User: What chemical problem does this site on the GxxExxY protein from an unclassified Pedobacter pose for a 77-residue minibinder?

Target: MLESAYEAVLVHVLTENGLDVKRQVVLPIIFGGIELNAGYRLDLLINDLVIIEIKSVEIIAPVHHNQLLTYLKLSGVKQGILVNFNTANIIDSIYREANGL

Starting binder: MKKVKKIPKFSKEELRLLYDAFRIYEEIKEYFSDTKEGEEIEFPKVYFSLHNKDGVVEFDSTEELLEFLKEELKEEE

In silico complex, binder last:
Amino acid sequence: MLESAYEAVLVHVLTENGLDVKRQVVLPIIFGGIELNAGYRLDLLINDLVIIEIKSVEIIAPVHHNQLLTYLKLSGVKQGILVNFNTANIIDSIYREANGL
Amino acid sequence: MKKVKKIPKFSKEELRLLYDAFRIYEEIKEYFSDTKEGEEIEFPKVYFSLHNKDGVVEFDSTEELLEFLKEELKEEE
Repeated sequence: MLESAYEAVLVHVLTENGLDVKRQVVLPIIFGGIELNAGYRLDLLINDLVIIEIKSVEIIAPVHHNQLLTYLKLSGVKQGILVNFNTANIIDSIYREANGL
Repeated sequence: MKKVKKIPKFSKEELRLLYDAFRIYEEIKEYFSDTKEGEEIEFPKVYFSLHNKDGVVEFDSTEELLEFLKEELKEEE
């Protein structure tokens, strides 16, 4: 299953159930009050309040959690979900992250 | 709880996608209910459905829907 197909189904379910879903949201990098053109791109942003990052890896590693935490800090969004699809282990496929410094 | 309907059949891949999507939906709903920013977001749906060309099944809650999907995934092991 392609990551793009998983994303499409997820967007469909979330949208059908009343959530506002934005895809491929650009996060500008701000340095010294100056917005730089180079930035990161979020997979999904839900009601401007939750980031969802979608992975297709055998094992979720600390680098994946750190990437989501970075997005939360840069965006000012407080809650994120990291999901790893195409794994046999359903229990370890969805992770929650919070920016509660 | 399932309502009287023709039960749709889903592939293992479809069941997994639906299961994960509704688990994520529940996580978001819980977060919105616990925060002031999220309290203004309303969830007016009182029932949930799964449907395809083969049929429709309805549930009174996402908990029942998730239980249905979990049981269907066990049969595909």

Reply: The binder must cover a largely nonpolar surface while accommodating its polar rim. The target presents L10, V13 and L14 from a helix and I46, V50, I81, V83 and I94 from strands, bordered by N17, N47, Q79 and R96. The starting binder lays its first helix across them. Every structure and verdict on binding here is computed, not measured.

User: With the starting binder as the reference, what do E13R, I24M, Y31M and E37L do?

Reply: The design comes out far behind in the prediction, so the reference stays. Originally, binder E13 touches target M1, I24 rests on target L10, V83 and I94, Y31 meets target V50 and Q79, and E37 meets target L49. The edited binder has no reliable placement, so no single edit can be blamed.

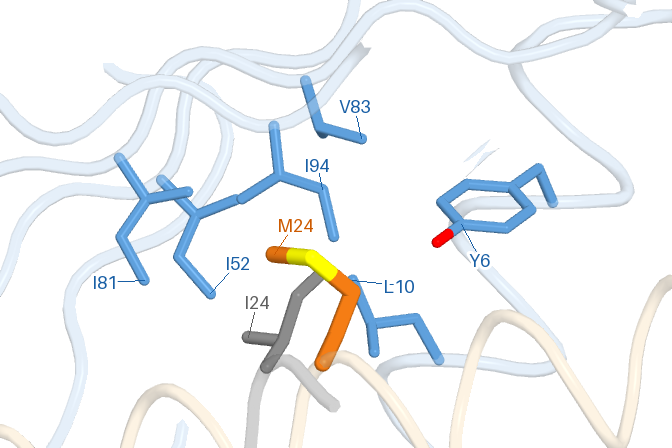
Binder edit I24M is shown near target L10, V83 and I94, with the old side chain gray, the new one orange and target residues blue. Here and below, any dashes link polar atoms that lie close in one sampled model; the description keeps to bonds found in a majority of the models.

User: What about Y31I alone?

Reply: It comes out ahead in the prediction and becomes the reference. At this position on the first helix, isoleucine keeps tyrosine's contacts with target V50 and Q79 and adds target I81 and R96. A compact, branched hydrocarbon probably fits against these strands better than a phenol ring does.

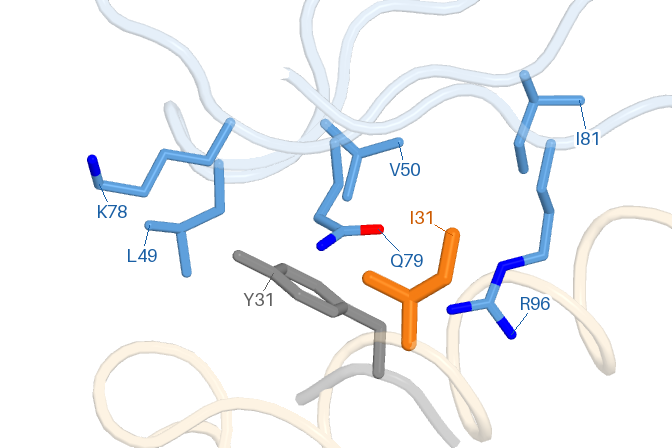
Binder edit Y31I is shown with target V50, Q79, I81 and R96.

User: Next, R16Y with I31L?

Reply: The prediction puts this pair behind, and neither edit is kept. Binder R16, on the first helix, hydrogen-bonds to the backbone of target T87 and touches target I90; tyrosine retains only the I90 contact. Binder L31 has the same partners as I31. The lost bond or leucine's different branching could matter, but they aren't separated here.

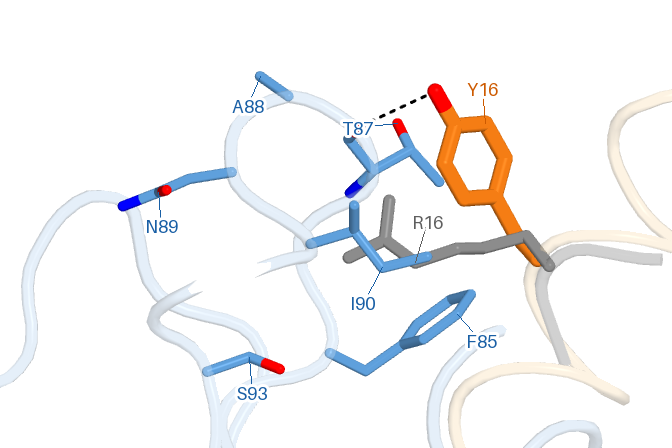
Binder edit R16Y is shown with target F85, T87 and I90.

User: How do R16E and I41M fare?

Reply: They come out behind in the prediction and are dropped. Glutamate at binder position 16 loses the bond to target T87 and only grazes target I90. On the second helix, M41 settles against target N47, which I41 only brushed. Glutamate may be the liability, since it cannot donate a hydrogen bond to a backbone carbonyl.

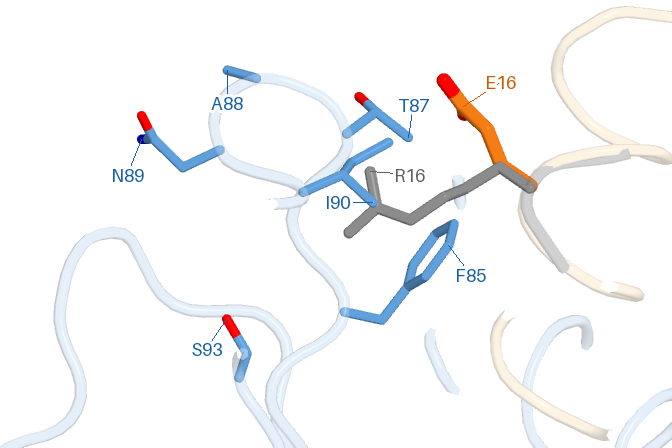
Binder edit R16E is shown with target T87, A88 and I90.

User: And E13L, A21V, E30Y and I31L together?

Reply: That design falls far behind in the prediction, leaving the reference in place. All these edits lie on the first helix, where A21 nestles against target L10 and V13 and I31 covers the strands, while E13 touches target M1 and E30 skims target R96. Added bulk might disturb the fit, but no dependable binding pose emerges to check this against.

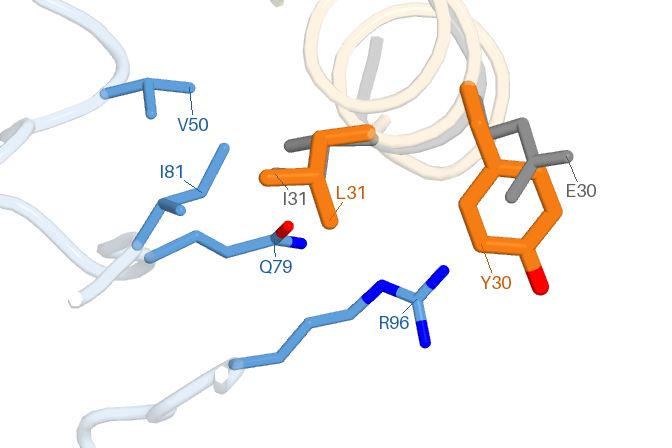
Binder edits I31L and E30Y are shown with target V50, Q79, I81 and R96.

User: What happens with R16I and I24V?

Reply: They come out about level in the prediction, so the reference holds. Binder V24, though smaller, still reaches target L10, V83 and I94. Binder I16 gives up arginine's hydrogen bond and only brushes target T87. That suggests the bond is dispensable, and its loss alone is a poor explanation for the earlier setbacks.

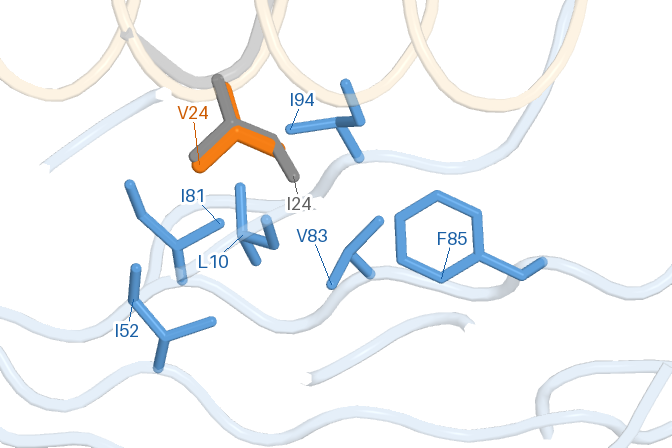
Binder edit I24V is shown with target L10, V83 and I94.

User: What of R16E, D20S, R23E and I28V?

Reply: This combination lands far behind in the prediction and is discarded. Binder E16 has no lasting target contact, and E23 loses arginine's hydrogen bond to the backbone of target I90. Binder V28 keeps target L19 but no longer reaches target L14 or I46. Binder S20 now lies against target Y6 and I90, and F32 gains target L19, while binder Y19 loses I90. Thinner nonpolar packing and lost polar contacts plausibly add up.

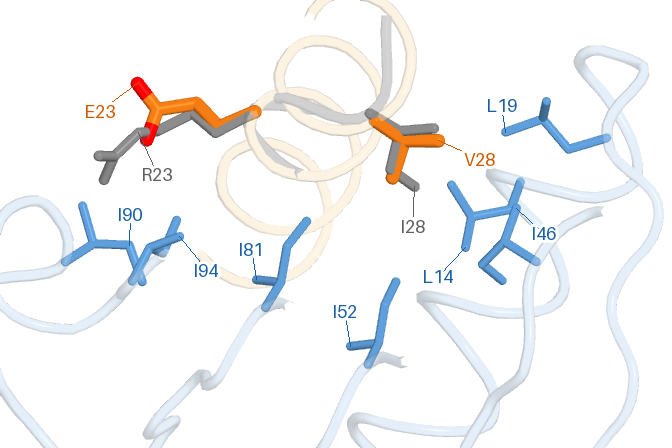
Binder edits I28V and R23E are shown with target L14, L19, I46, I90 and I94.

User: Does E39L change anything?

Reply: The prediction is essentially unchanged, and the edit isn't kept. Neither glutamate nor leucine at this spot on the binder's second helix stays in contact with the target, so the extra hydrocarbon has nothing there to cover.

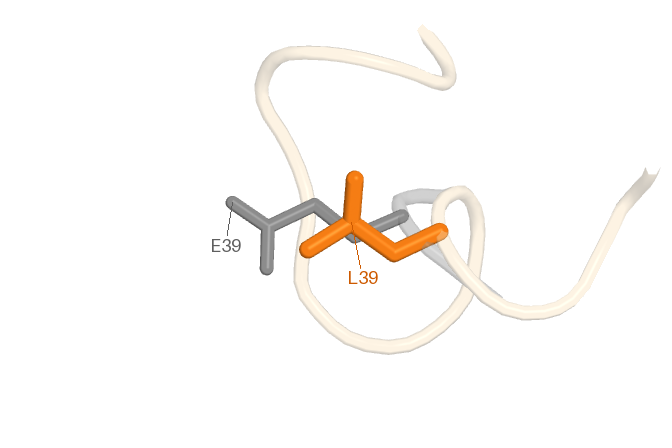
Binder edit E39L is shown, with no target residue near enough to draw.

User: And Y25Q?

Reply: It comes out behind in the prediction, so tyrosine stays. From the first helix, binder Y25 lies across target L14, N17 and L19. Glutamine keeps L14 and N17 and even hydrogen-bonds to N17, but loses L19; binder K45 also parts from target N17. The ring's broad surface seems worth more than an exposed hydrogen bond, for which water competes.

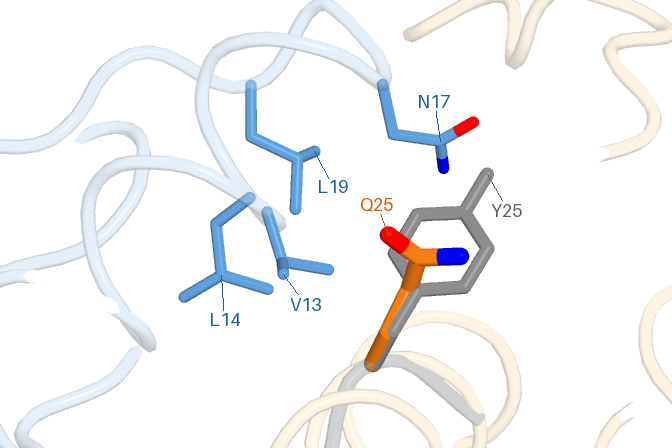
Binder edit Y25Q is shown with target L14, N17 and L19.

User: What does R16K do?

Reply: It roughly ties in the prediction, and arginine is retained. Lysine preserves the positive charge but only skims target F85 and T87, without the backbone bond or the packing against target I90. Again, arginine's particular contacts appear optional.

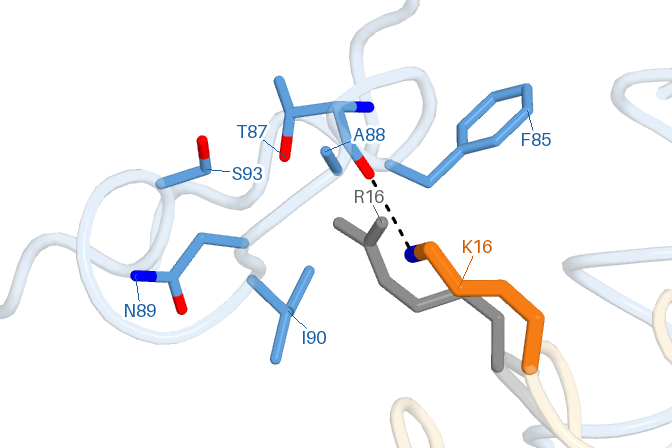
Binder edit R16K is shown with target F85, T87 and I90.

User: How about I28L, E40K, E42G and V46N?

Reply: The design comes out ahead in the prediction, and all these edits enter the reference. Binder L28 keeps isoleucine's contacts with target L14, L19 and I46 and extends to target V50 and I81, spanning helix and strands. Binder positions 40, 42 and 46 make no sustained target contact before or after. Elsewhere, binder R16 gains packing against target T87 and K45 loses target N17. Leucine's reach is the likeliest explanation, though the other edits could act through the binder's fold or charge.

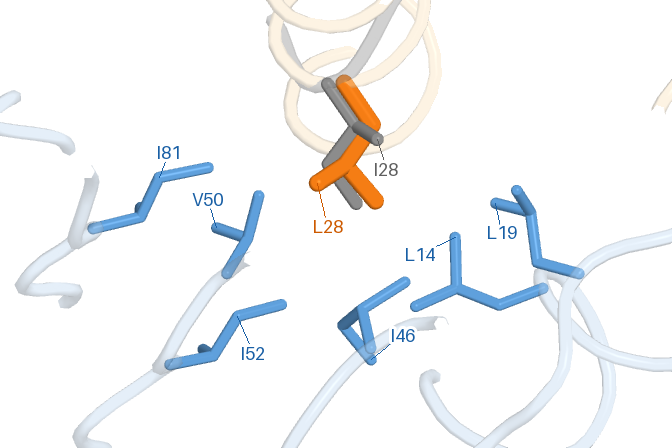
Binder edit I28L is shown with target L14, L19, I46, V50 and I81.

User: Then L17I, F22M, I24E and L28Y?

Reply: These finish far behind in the prediction and are set aside. In the reference, binder L17 covers target Y6 and V9, F22 covers target V13, and I24 and L28 occupy the nonpolar center. Glutamate would bury a charge beside target L10 and V83, and tyrosine might crowd the space leucine fills. Both explanations are inferences, because the edited binder cannot be placed with confidence.

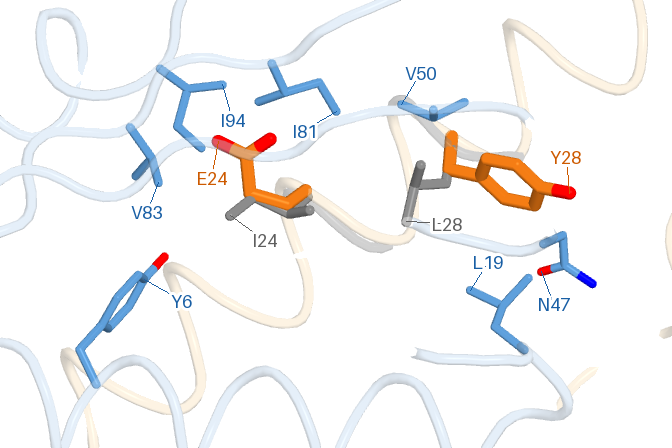
Binder edits L28Y and I24E are overlaid on the earlier design's pose, with target L19, V50, I81, V83 and I94.

User: What about A21S with E39L?

Reply: The pair comes out about even in the prediction and isn't adopted. Serine, nearly as small as alanine, still fits against target L10 and V13, and binder L39 remains out of contact. Binder K45 regains target N17, while R16 loses packing against target T87 and L28 loses target L19, with little net effect.

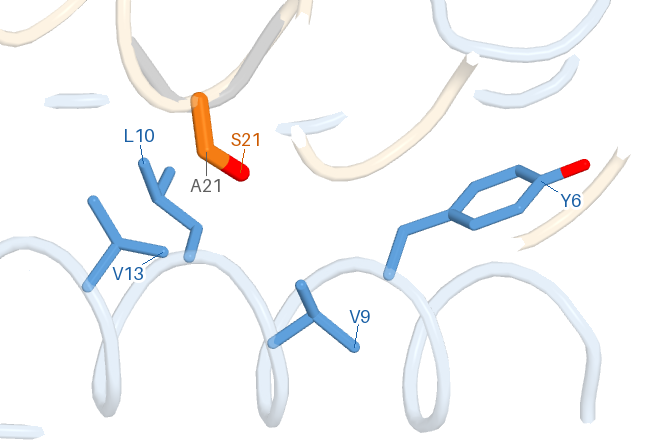
Binder edit A21S is shown with target V9, L10 and V13.

User: And A21V with F32L?

Reply: The prediction places this design behind, so the reference stands. Binder F32, late in the first helix, spreads over target L19, N47, L49 and V50, whereas leucine reaches only L49. Binder V21 keeps target L10 and V13, and binder L17 and L28 gain target M1 and I52, respectively. Losing the ring's coverage looks costly, though valine's bulk may contribute.

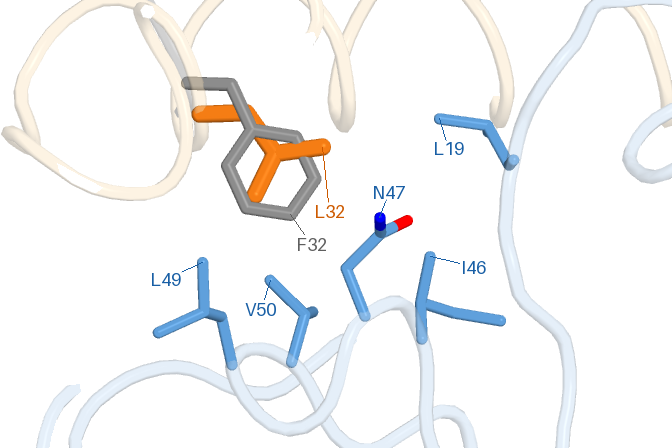
Binder edit F32L is shown with target L19, N47, L49 and V50.

User: What follows from E30R, E37V, K45V and F48M?

Reply: The design comes out roughly level in the prediction, and nothing is carried forward. Binder R30 loses glutamate's salt bridge to target R96, and V37 keeps target L49 but loses the hydrogen bond and packing with target N47. Binder M48 touches target N17 as phenylalanine did, and position 45 stays out of contact. Binder R16 lets go of target T87 and I90, while D20, A21 and E27 pick up target I90, V9 and I94, respectively. These polar links at the rim seem replaceable.

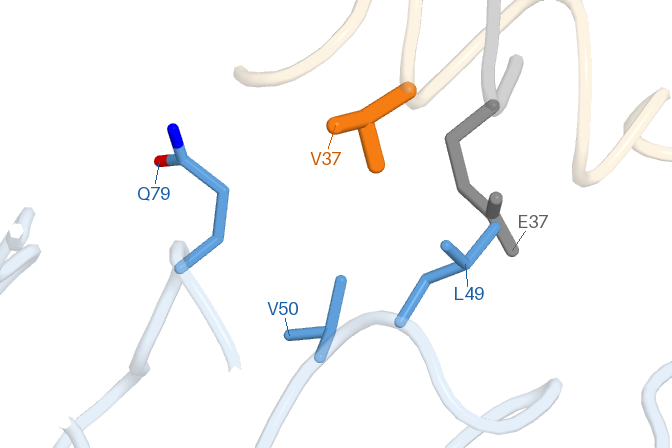
Binder edit E37V is shown near target L49, V50 and Q79, with the old binder overlaid on the new pose.

User: How does A21S do alongside N52G?

Reply: It comes out neither ahead nor behind in the prediction, so the reference is unchanged. Binder S21 again sits against target L10 and V13, and K45 regains target N17. Binder position 52, in a strand, has no persistent target contact as either residue. Small size seems enough at position 21.

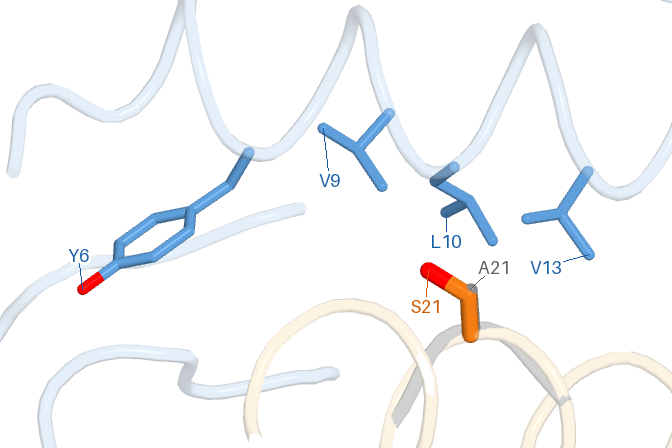
Binder edit A21S is shown with target Y6, V9, L10 and V13.

User: And K29E with F43L?

Reply: They come out ahead in the prediction, and both join the reference. Binder position 29, on the first helix, has no stable target contact either way, and loop residue L43 only grazes target L19, which phenylalanine rested against. Elsewhere, binder I24 gains target F85 and L28 gains target I52, while R16 loses its hold on target T87. The helix may seat more snugly, but the edited residues' own contacts don't explain the gain.

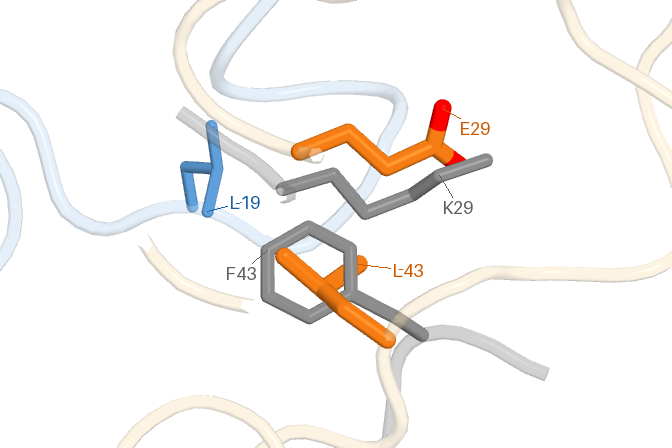
Binder edits F43L and K29E are shown with target L19.

User: Which design is best overall?

Reply: This latest one, carrying I28L, K29E, Y31I, E40K, E42G, F43L and V46N. It comes out far ahead of the start in the prediction, with a confidently modelled interface.

Final binder: MKKVKKIPKFSKEELRLLYDAFRIYEELEEIFSDTKEGEKIGLPKNYFSLHNKDGVVEFDSTEELLEFLKEELKEEE

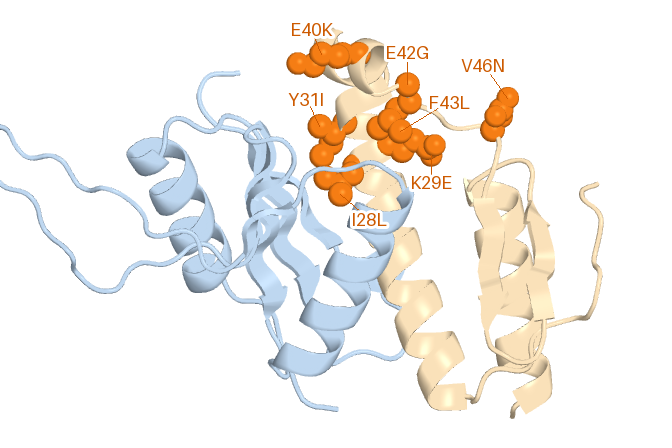
The final complex shows the target in pale blue and the binder in pale orange, with side chains that differ from the start as orange spheres.

User: So what does this target want from a binder?

Reply: The predictions favor a helix with a well-fitted nonpolar face. At binder position 24, that means isoleucine or perhaps valine against target L10, V83 and I94; at 28, leucine spanning target L14 to V50 and I81; and at 31, isoleucine beside target V50, Q79 and I81. They favor aromatic rings at binder positions 25 and 32, flanking target L19, and alanine or serine at 21, facing target L10 and V13. Polar links from binder positions 16, 30 and 37 appear negotiable.

They argue against trading the ring at 25 for a hydrogen bond, and show no gain from leucine at 39, away from the target. More tentatively, since these edits came in groups, they disfavor glutamate at binder positions 16, 23 and 24, valine or tyrosine at 28, valine at 21 and loss of the ring at 32.